Interviewer: The target is a CesD/SycD/LcrH family type III secretion chaperone from Stenotrophomonas, or possibly one domain of it: MVEALLESLRSGVTLRELKGVDDTTMEAVYAYAHQFYVNGQLDEAEKFFRFLYMFDFHNGDYVFGLASVYQLKKDYQKAIDLYAVAYALVRQDERPLFHAGQCHLALGRRGMARGCFEDVLSRCRDEEMADRARTYLELIAEGAPKDAFDSTAAE

The starting design is this minibinder: MDLSKYAGMTREELKEAFKTMSVSDAFELGKKYYGYTPSEIVNIIMEVEYEENPELVKFFMGIN

The predicted pose of the binder on its target:
Amino acid sequence: MVEALLESLRSGVTLRELKGVDDTTMEAVYAYAHQFYVNGQLDEAEKFFRFLYMFDFHNGDYVFGLASVYQLKKDYQKAIDLYAVAYALVRQDERPLFHAGQCHLALGRRGMARGCFEDVLSRCRDEEMADRARTYLELIAEGAPKDAFDSTAAE
Amino acid sequence: MDLSKYAGMTREELKEAFKTMSVSDAFELGKKYYGYTPSEIVNIIMEVEYEENPELVKFFMGIN
Repeated sequence: MVEALLESLRSGVTLRELKGVDDTTMEAVYAYAHQFYVNGQLDEAEKFFRFLYMFDFHNGDYVFGLASVYQLKKDYQKAIDLYAVAYALVRQDERPLFHAGQCHLALGRRGMARGCFEDVLSRCRDEEMADRARTYLELIAEGAPKDAFDSTAAE
Repeated sequence: MDLSKYAGMTREELKEAFKTMSVSDAFELGKKYYGYTPSEIVNIIMEVEYEENPELVKFFMGIN
């Protein structure tokens, strides 16, 4: 059982396919996860995003949502690890990389954060995100204190 | 699928029924015939998955 399931996951067959979860159900669960997140019910949001991720680990939006929950919980290293997974799964989406940069700043890793924001600028077509990344890079170059980054992260 | 034949069960009976139907049917049954919240339905489904695939659930849900 476990070996067959792990081989199915490695081969690309999701638990969602094996257990019969249609798009309507997945969309409803995602909507609840998002609502819990917006309401600040982070333990519930985590549970629902983990549920989604377990049933369809190929969908980067689910692991991105989970990473976002851990960032708000200030578990920055776990958020970084999950953003890396999301970035690998969602082509042409620089959001996970940008948020990983924010998490690195929160951990005091200015060199790693600079690398993230520079990569966002080089790849991102979203002018608003590019402007935010540029602001972070300017603050890093100026040697800005940690609390300056916290106020810009809320944006 | 006609889920009305599953109405009127205890929670433990419902959990056993969830083992033999699709997850989407389980959500419909819990919501429509029992008035469960999404959190309650997710909890029951995760109990079923933990009993069937404990290592998978531990990996994804962080449960020891």

Where do they meet?

Designer: Mostly on target helices, where Phe48, Phe51, Met54 and Phe55 form a hydrophobic surface bordered by Lys19, Lys47 and Arg50. The site also includes the target's loop from Gly20 to Asp22. All structures and outcomes here are computed, with no experiment behind them.

Interviewer: Taking that design as the template, how does the mutant M46F/N53D fare?

Designer: It is predicted to be helpful and becomes the template. In the binder's third helix, Phe46 keeps methionine's contacts with the target's Phe51 and Met54 and adds Lys47. In the following loop, Asp53 only grazes the target's Ala4, whereas asparagine rests on Leu5. The broad ring may cover the hydrophobic surface better, but neither edit can be credited alone.

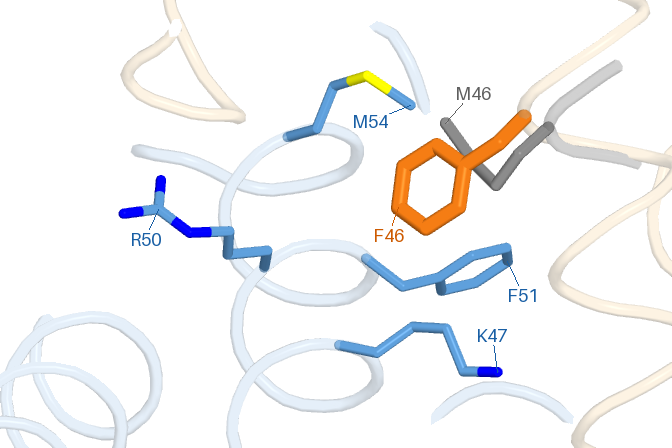
M46F near the target's Lys47, Phe51 and Met54, with the old side chain gray, the new one orange and target residues blue. Throughout, dashed lines are the polar contacts of just the one model drawn; some don't hold up in repeat predictions, and the text doesn't count them.

Interviewer: What about D53A/F60M?

Designer: That pair is predicted to be very harmful, leaving no reliable binding arrangement. Asp53 has little contact to lose, but Phe60, in the binder's fourth helix, nestles among the target's Leu5, Tyr53, Met54 and Phe57. Losing that ring is the likelier cause.

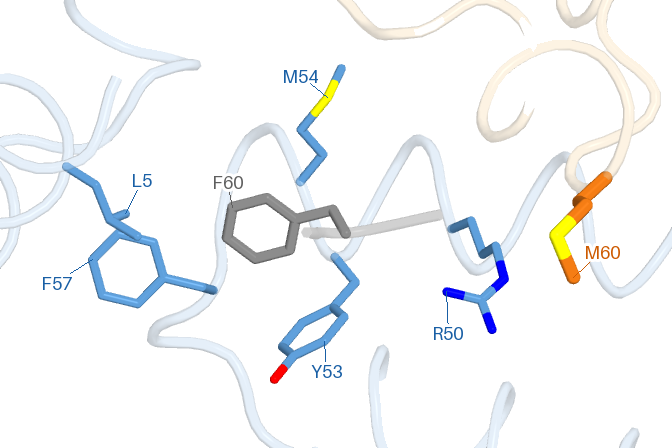
F60M laid onto the earlier design's pose, with the target's Leu5, Tyr53, Met54 and Phe57.

Interviewer: And M61N?

Designer: Very harmful, by prediction. The binder's Met61 lies against the target's Arg50, which the shorter, polar asparagine only brushes. Phe46 picks up Arg50, but the binder's Ser22 and Val23 lose contacts with the target's Gly20 and Lys19, suggesting a wider shift.

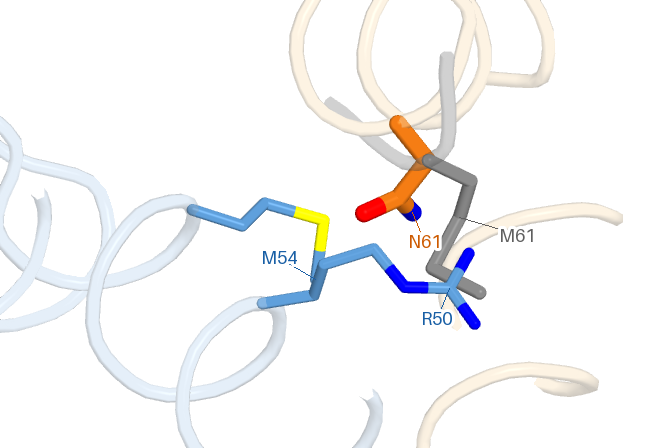
M61N beside the target's Arg50 and Met54.

Interviewer: What happens with E49K?

Designer: The prediction is severely harmful, with no trustworthy pose. Glu49, in the binder's third helix, forms a salt bridge with the target's Lys19 and touches Met54 and Phe55. Reversing its charge probably turns attraction into repulsion.

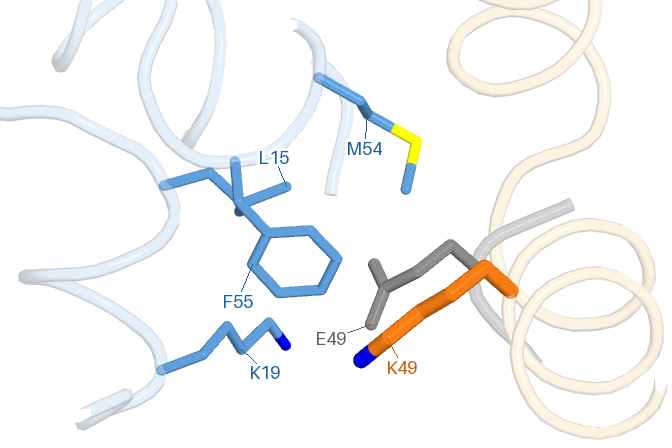
E49K with the target's Lys19, Met54 and Phe55.

Interviewer: How about V42I?

Designer: This edit is predicted to be helpful and joins the template. In the binder's third helix, both valine and isoleucine meet the target's Lys47, Phe48 and Phe51. With the partners unchanged, the extra carbon presumably fills the hydrophobic space more snugly.

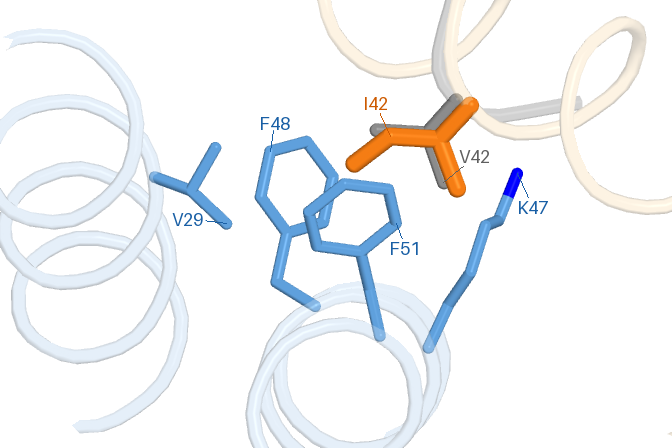
V42I among the target's Val29, Lys47, Phe48 and Phe51.

Interviewer: What does F18Y/G30L do?

Designer: It is predicted to be harmful. These positions, in the binder's first and second helices, make no lasting target contact before or after, so the contacts offer no explanation.

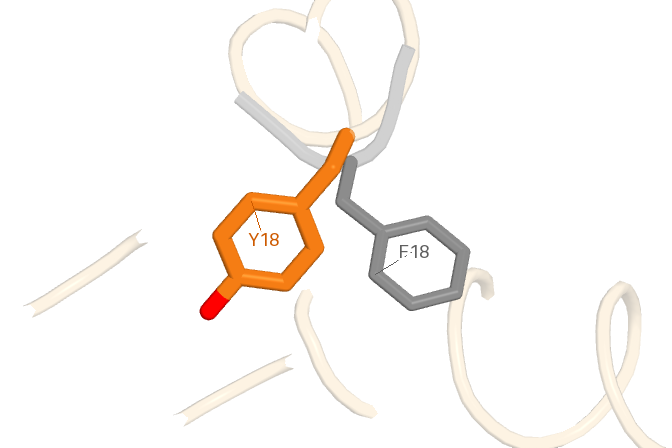
F18Y, with no target residue close enough to draw.

Interviewer: And A26M/N43D?

Designer: Also harmful in the prediction. Binder position 26, in the second helix, stays off the target, while position 43, in the third, trades a hydrogen bond with the target's Lys47 for a salt bridge. The binder's Ser22 and Val23 lose contacts with Gly20 and Lys19. This mutant cannot tell us which edit is responsible.

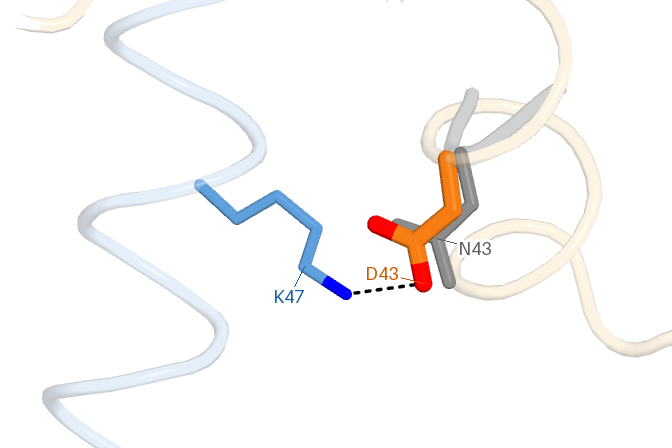
N43D, from A26M/N43D, beside the target's Lys47.

Interviewer: What about N43D alone?

Designer: It is predicted to be harmless, with no real gain, so the template keeps Asn43. The salt bridge to the target's Lys47 again replaces the hydrogen bond. Perhaps the cost of pulling charged groups away from water offsets their attraction.

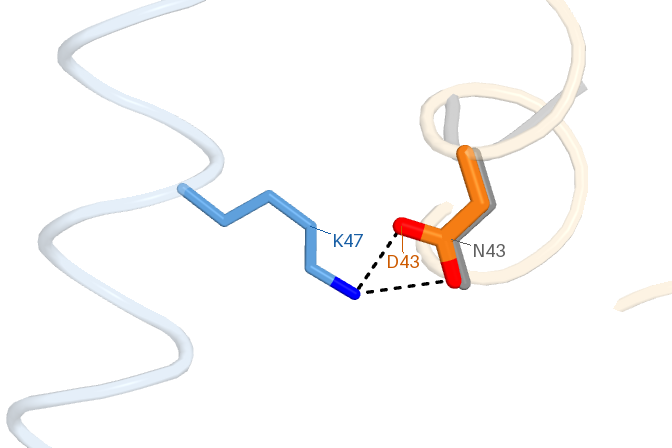
N43D on its own, with the target's Lys47.

Interviewer: How does V23W/M61Y fare?

Designer: Together they are predicted to be very harmful, and no dependable complex emerges. Val23, in the binder's second helix, tucks against the target's Lys19, Val21 and Phe55, making backbone hydrogen bonds to Lys19 and Gly20. Tryptophan may be too bulky there, though Met61, which lies on Arg50, changes too.

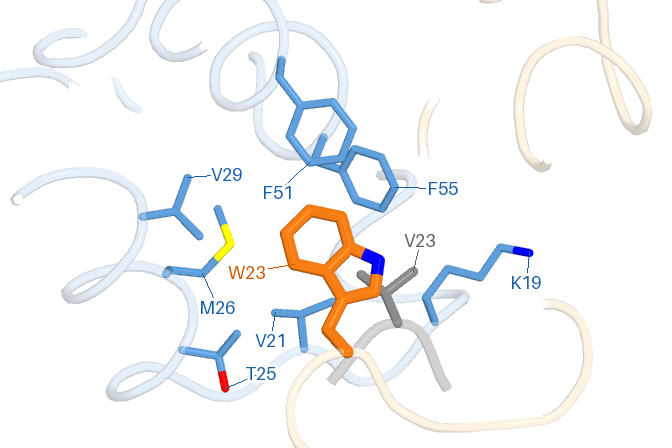
V23W with the target's Lys19, Val21, Phe51 and Phe55.

Interviewer: And D53E/M61Y?

Designer: This mutant is predicted to be strongly harmful. The binder's Glu53 loses aspartate's faint touch on the target's Met1 and Leu5. Tyr61 keeps Arg50 and adds Met54, and the binder's Leu56 gains Leu15, yet Ser22 and Val23 again lose contacts with Gly20 and Lys19. The ring may nudge the binder out of place, but the two edits are not separated.

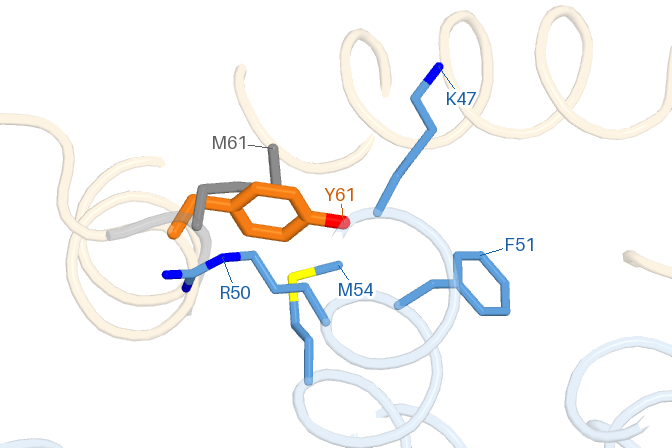
M61Y with the target's Arg50 and Met54.

Interviewer: What does F18Y do by itself?

Designer: It is predicted to be harmful even without G30L. Neither ring steadily contacts the target. The added hydroxyl might disturb the binder's own packing, but that is a guess.

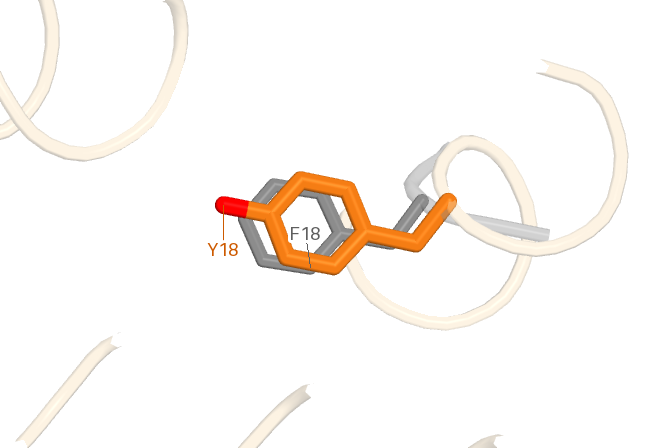
F18Y alone, with no target residue near enough to show.

Interviewer: And A26M by itself?

Designer: Harmful is the prediction, which points to this edit in the earlier pair with N43D. Neither alanine nor methionine holds a target contact, but the binder's nearby Ser22 and Val23 lose contacts with the target's Gly20 and Lys19, including a backbone hydrogen bond. The larger side chain may displace that stretch.

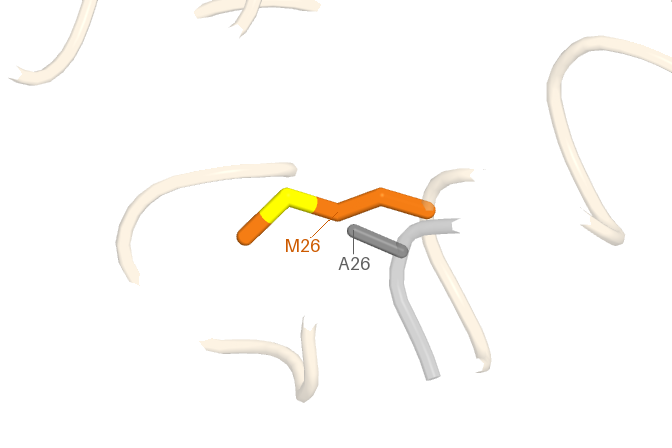
A26M, with no target residue within drawing range.

Interviewer: What about F46H/E49Q?

Designer: The pair is predicted to be very harmful, with no credible placement on the target. Histidine puts a polar ring where the binder's Phe46 meets Lys47, Phe51 and Met54, and glutamine removes the charge that pairs with the target's Lys19. Either could account for it.

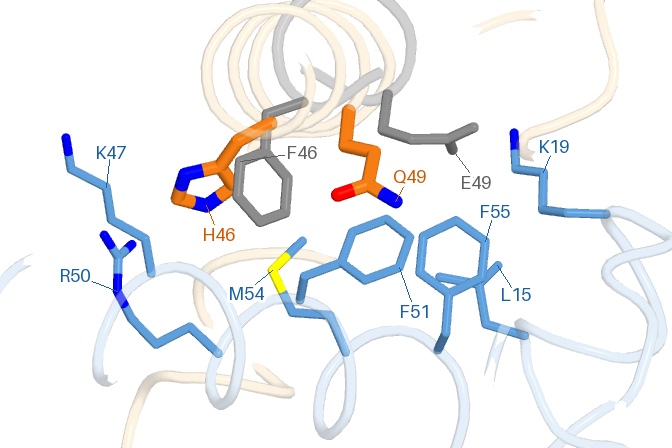
F46H/E49Q with the target's Lys19, Lys47, Phe51, Met54 and Phe55.

Interviewer: How does I42T come out?

Designer: Strongly harmful, in the prediction. Threonine still touches the target's Phe48 and Phe51 but loses Lys47. The binder's Lys31 gains a hydrogen bond to Tyr32, while Ser22 and Val23 lose contacts with Gly20 and Lys19. Isoleucine ahead of valine, with threonine far behind, suggests this position needs nonpolar bulk.

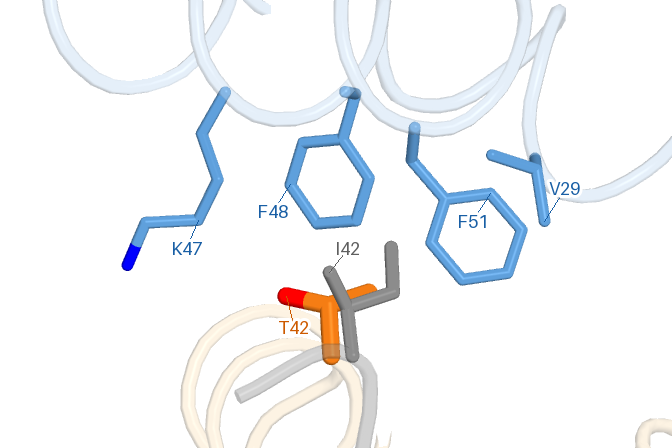
I42T among the target's Val29, Lys47, Phe48 and Phe51.

Interviewer: And F27L/S39P?

Designer: It is predicted to be severely harmful, leaving the pose uncertain. Phe27, in the binder's second helix, covers the target's Thr25, Val29 and Phe51. Ser39, in the third, hydrogen-bonds to Glu44 and Lys47 and touches Phe48. Leucine offers less surface and proline has no hydroxyl, so both may contribute.

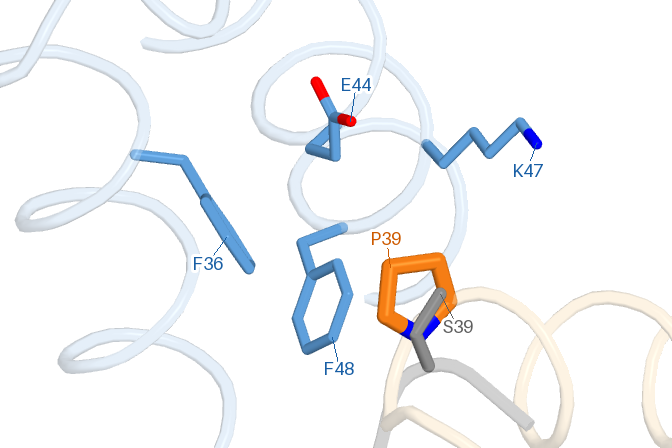
S39P with the target's Glu44, Lys47 and Phe48.

Interviewer: What happens with F27M/P38R?

Designer: The prediction is very harmful, again without a convincing pose. The binder loses the Phe27 ring, and Pro38, which sits against the target's Tyr32 and Phe48, becomes long and charged. Arginine may suit that aromatic patch poorly, but the blame cannot be divided.

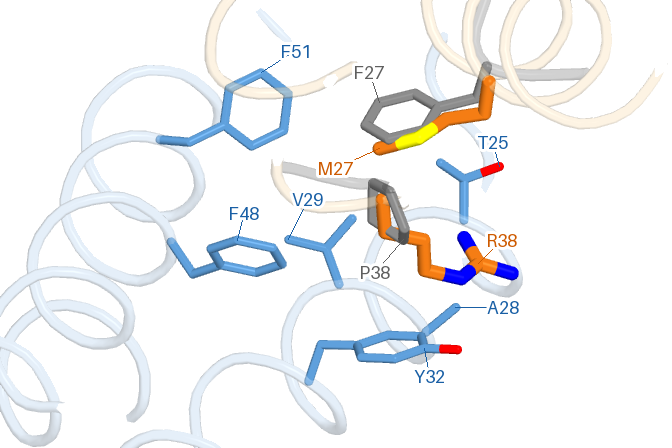
F27M/P38R with the target's Thr25, Val29, Tyr32, Phe48 and Phe51.

Interviewer: How about S24G/F60L?

Designer: These edits are predicted to be strongly harmful. The binder's Ser24 hydrogen-bonds to the target's Gly20, Asp22 and Thr25, whereas glycine merely skims Thr25. Leu60 keeps Phe57 but loses Leu6, Tyr53, Met54 and the backbone hydrogen bond to Arg50. A few contacts form elsewhere, while those of Ser22 and Val23 with Gly20 and Lys19 disappear. Both ends of the interface seem to loosen.

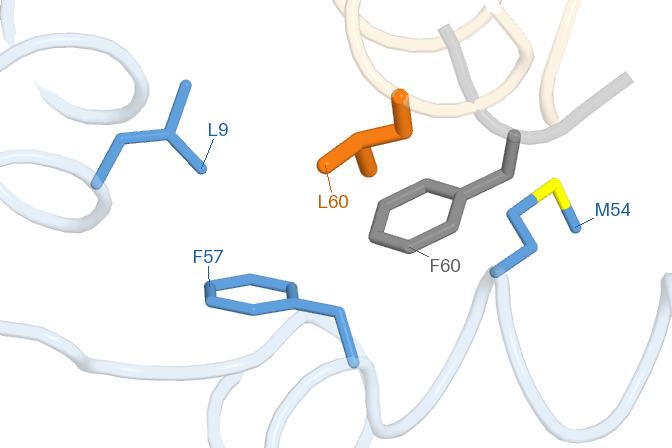
F60L, with the old binder laid onto the new pose, near the target's Leu9, Met54 and Phe57.

Interviewer: Which design is best overall?

Designer: The template carrying V42I/M46F/N53D, whose interface is confidently predicted and better than the starting one: MDLSKYAGMTREELKEAFKTMSVSDAFELGKKYYGYTPSEIINIIFEVEYEEDPELVKFFMGIN

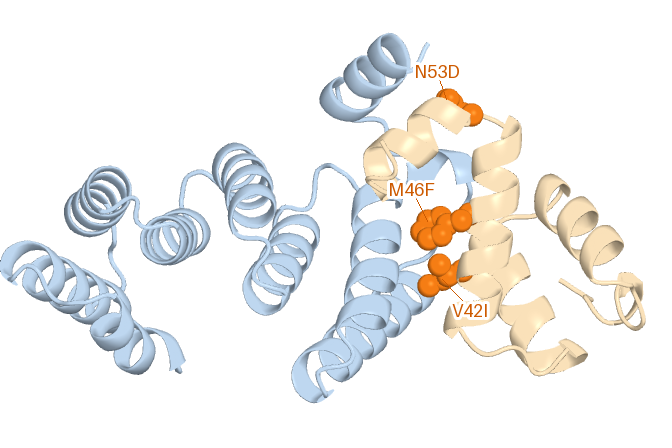
The final complex, with the target pale blue, the binder pale orange and side chains that differ from the start as orange spheres.

Interviewer: So what does this target want from a binder?

Designer: The predictions favor a well-filled hydrophobic center, with the binder's Ile42 and Phe46 over the target's Phe51 and its neighbors. They also favor methionine at binder position 61 against Arg50, and a negative charge at 49 facing Lys19. Position 43 accepts asparagine or aspartate.

On evidence from paired edits only, they favor keeping the binder's Phe27, Pro38 and Phe60 on hydrophobic patches, a compact Val23, and hydrogen-bonding serines at 24 and 39. They disfavor polar replacements in the center, a positive charge facing the target's Lys19, and edits that loosen the hold on Lys19 and Gly20. Even away from the interface, they favor leaving the binder's Phe18 and small Ala26 in place.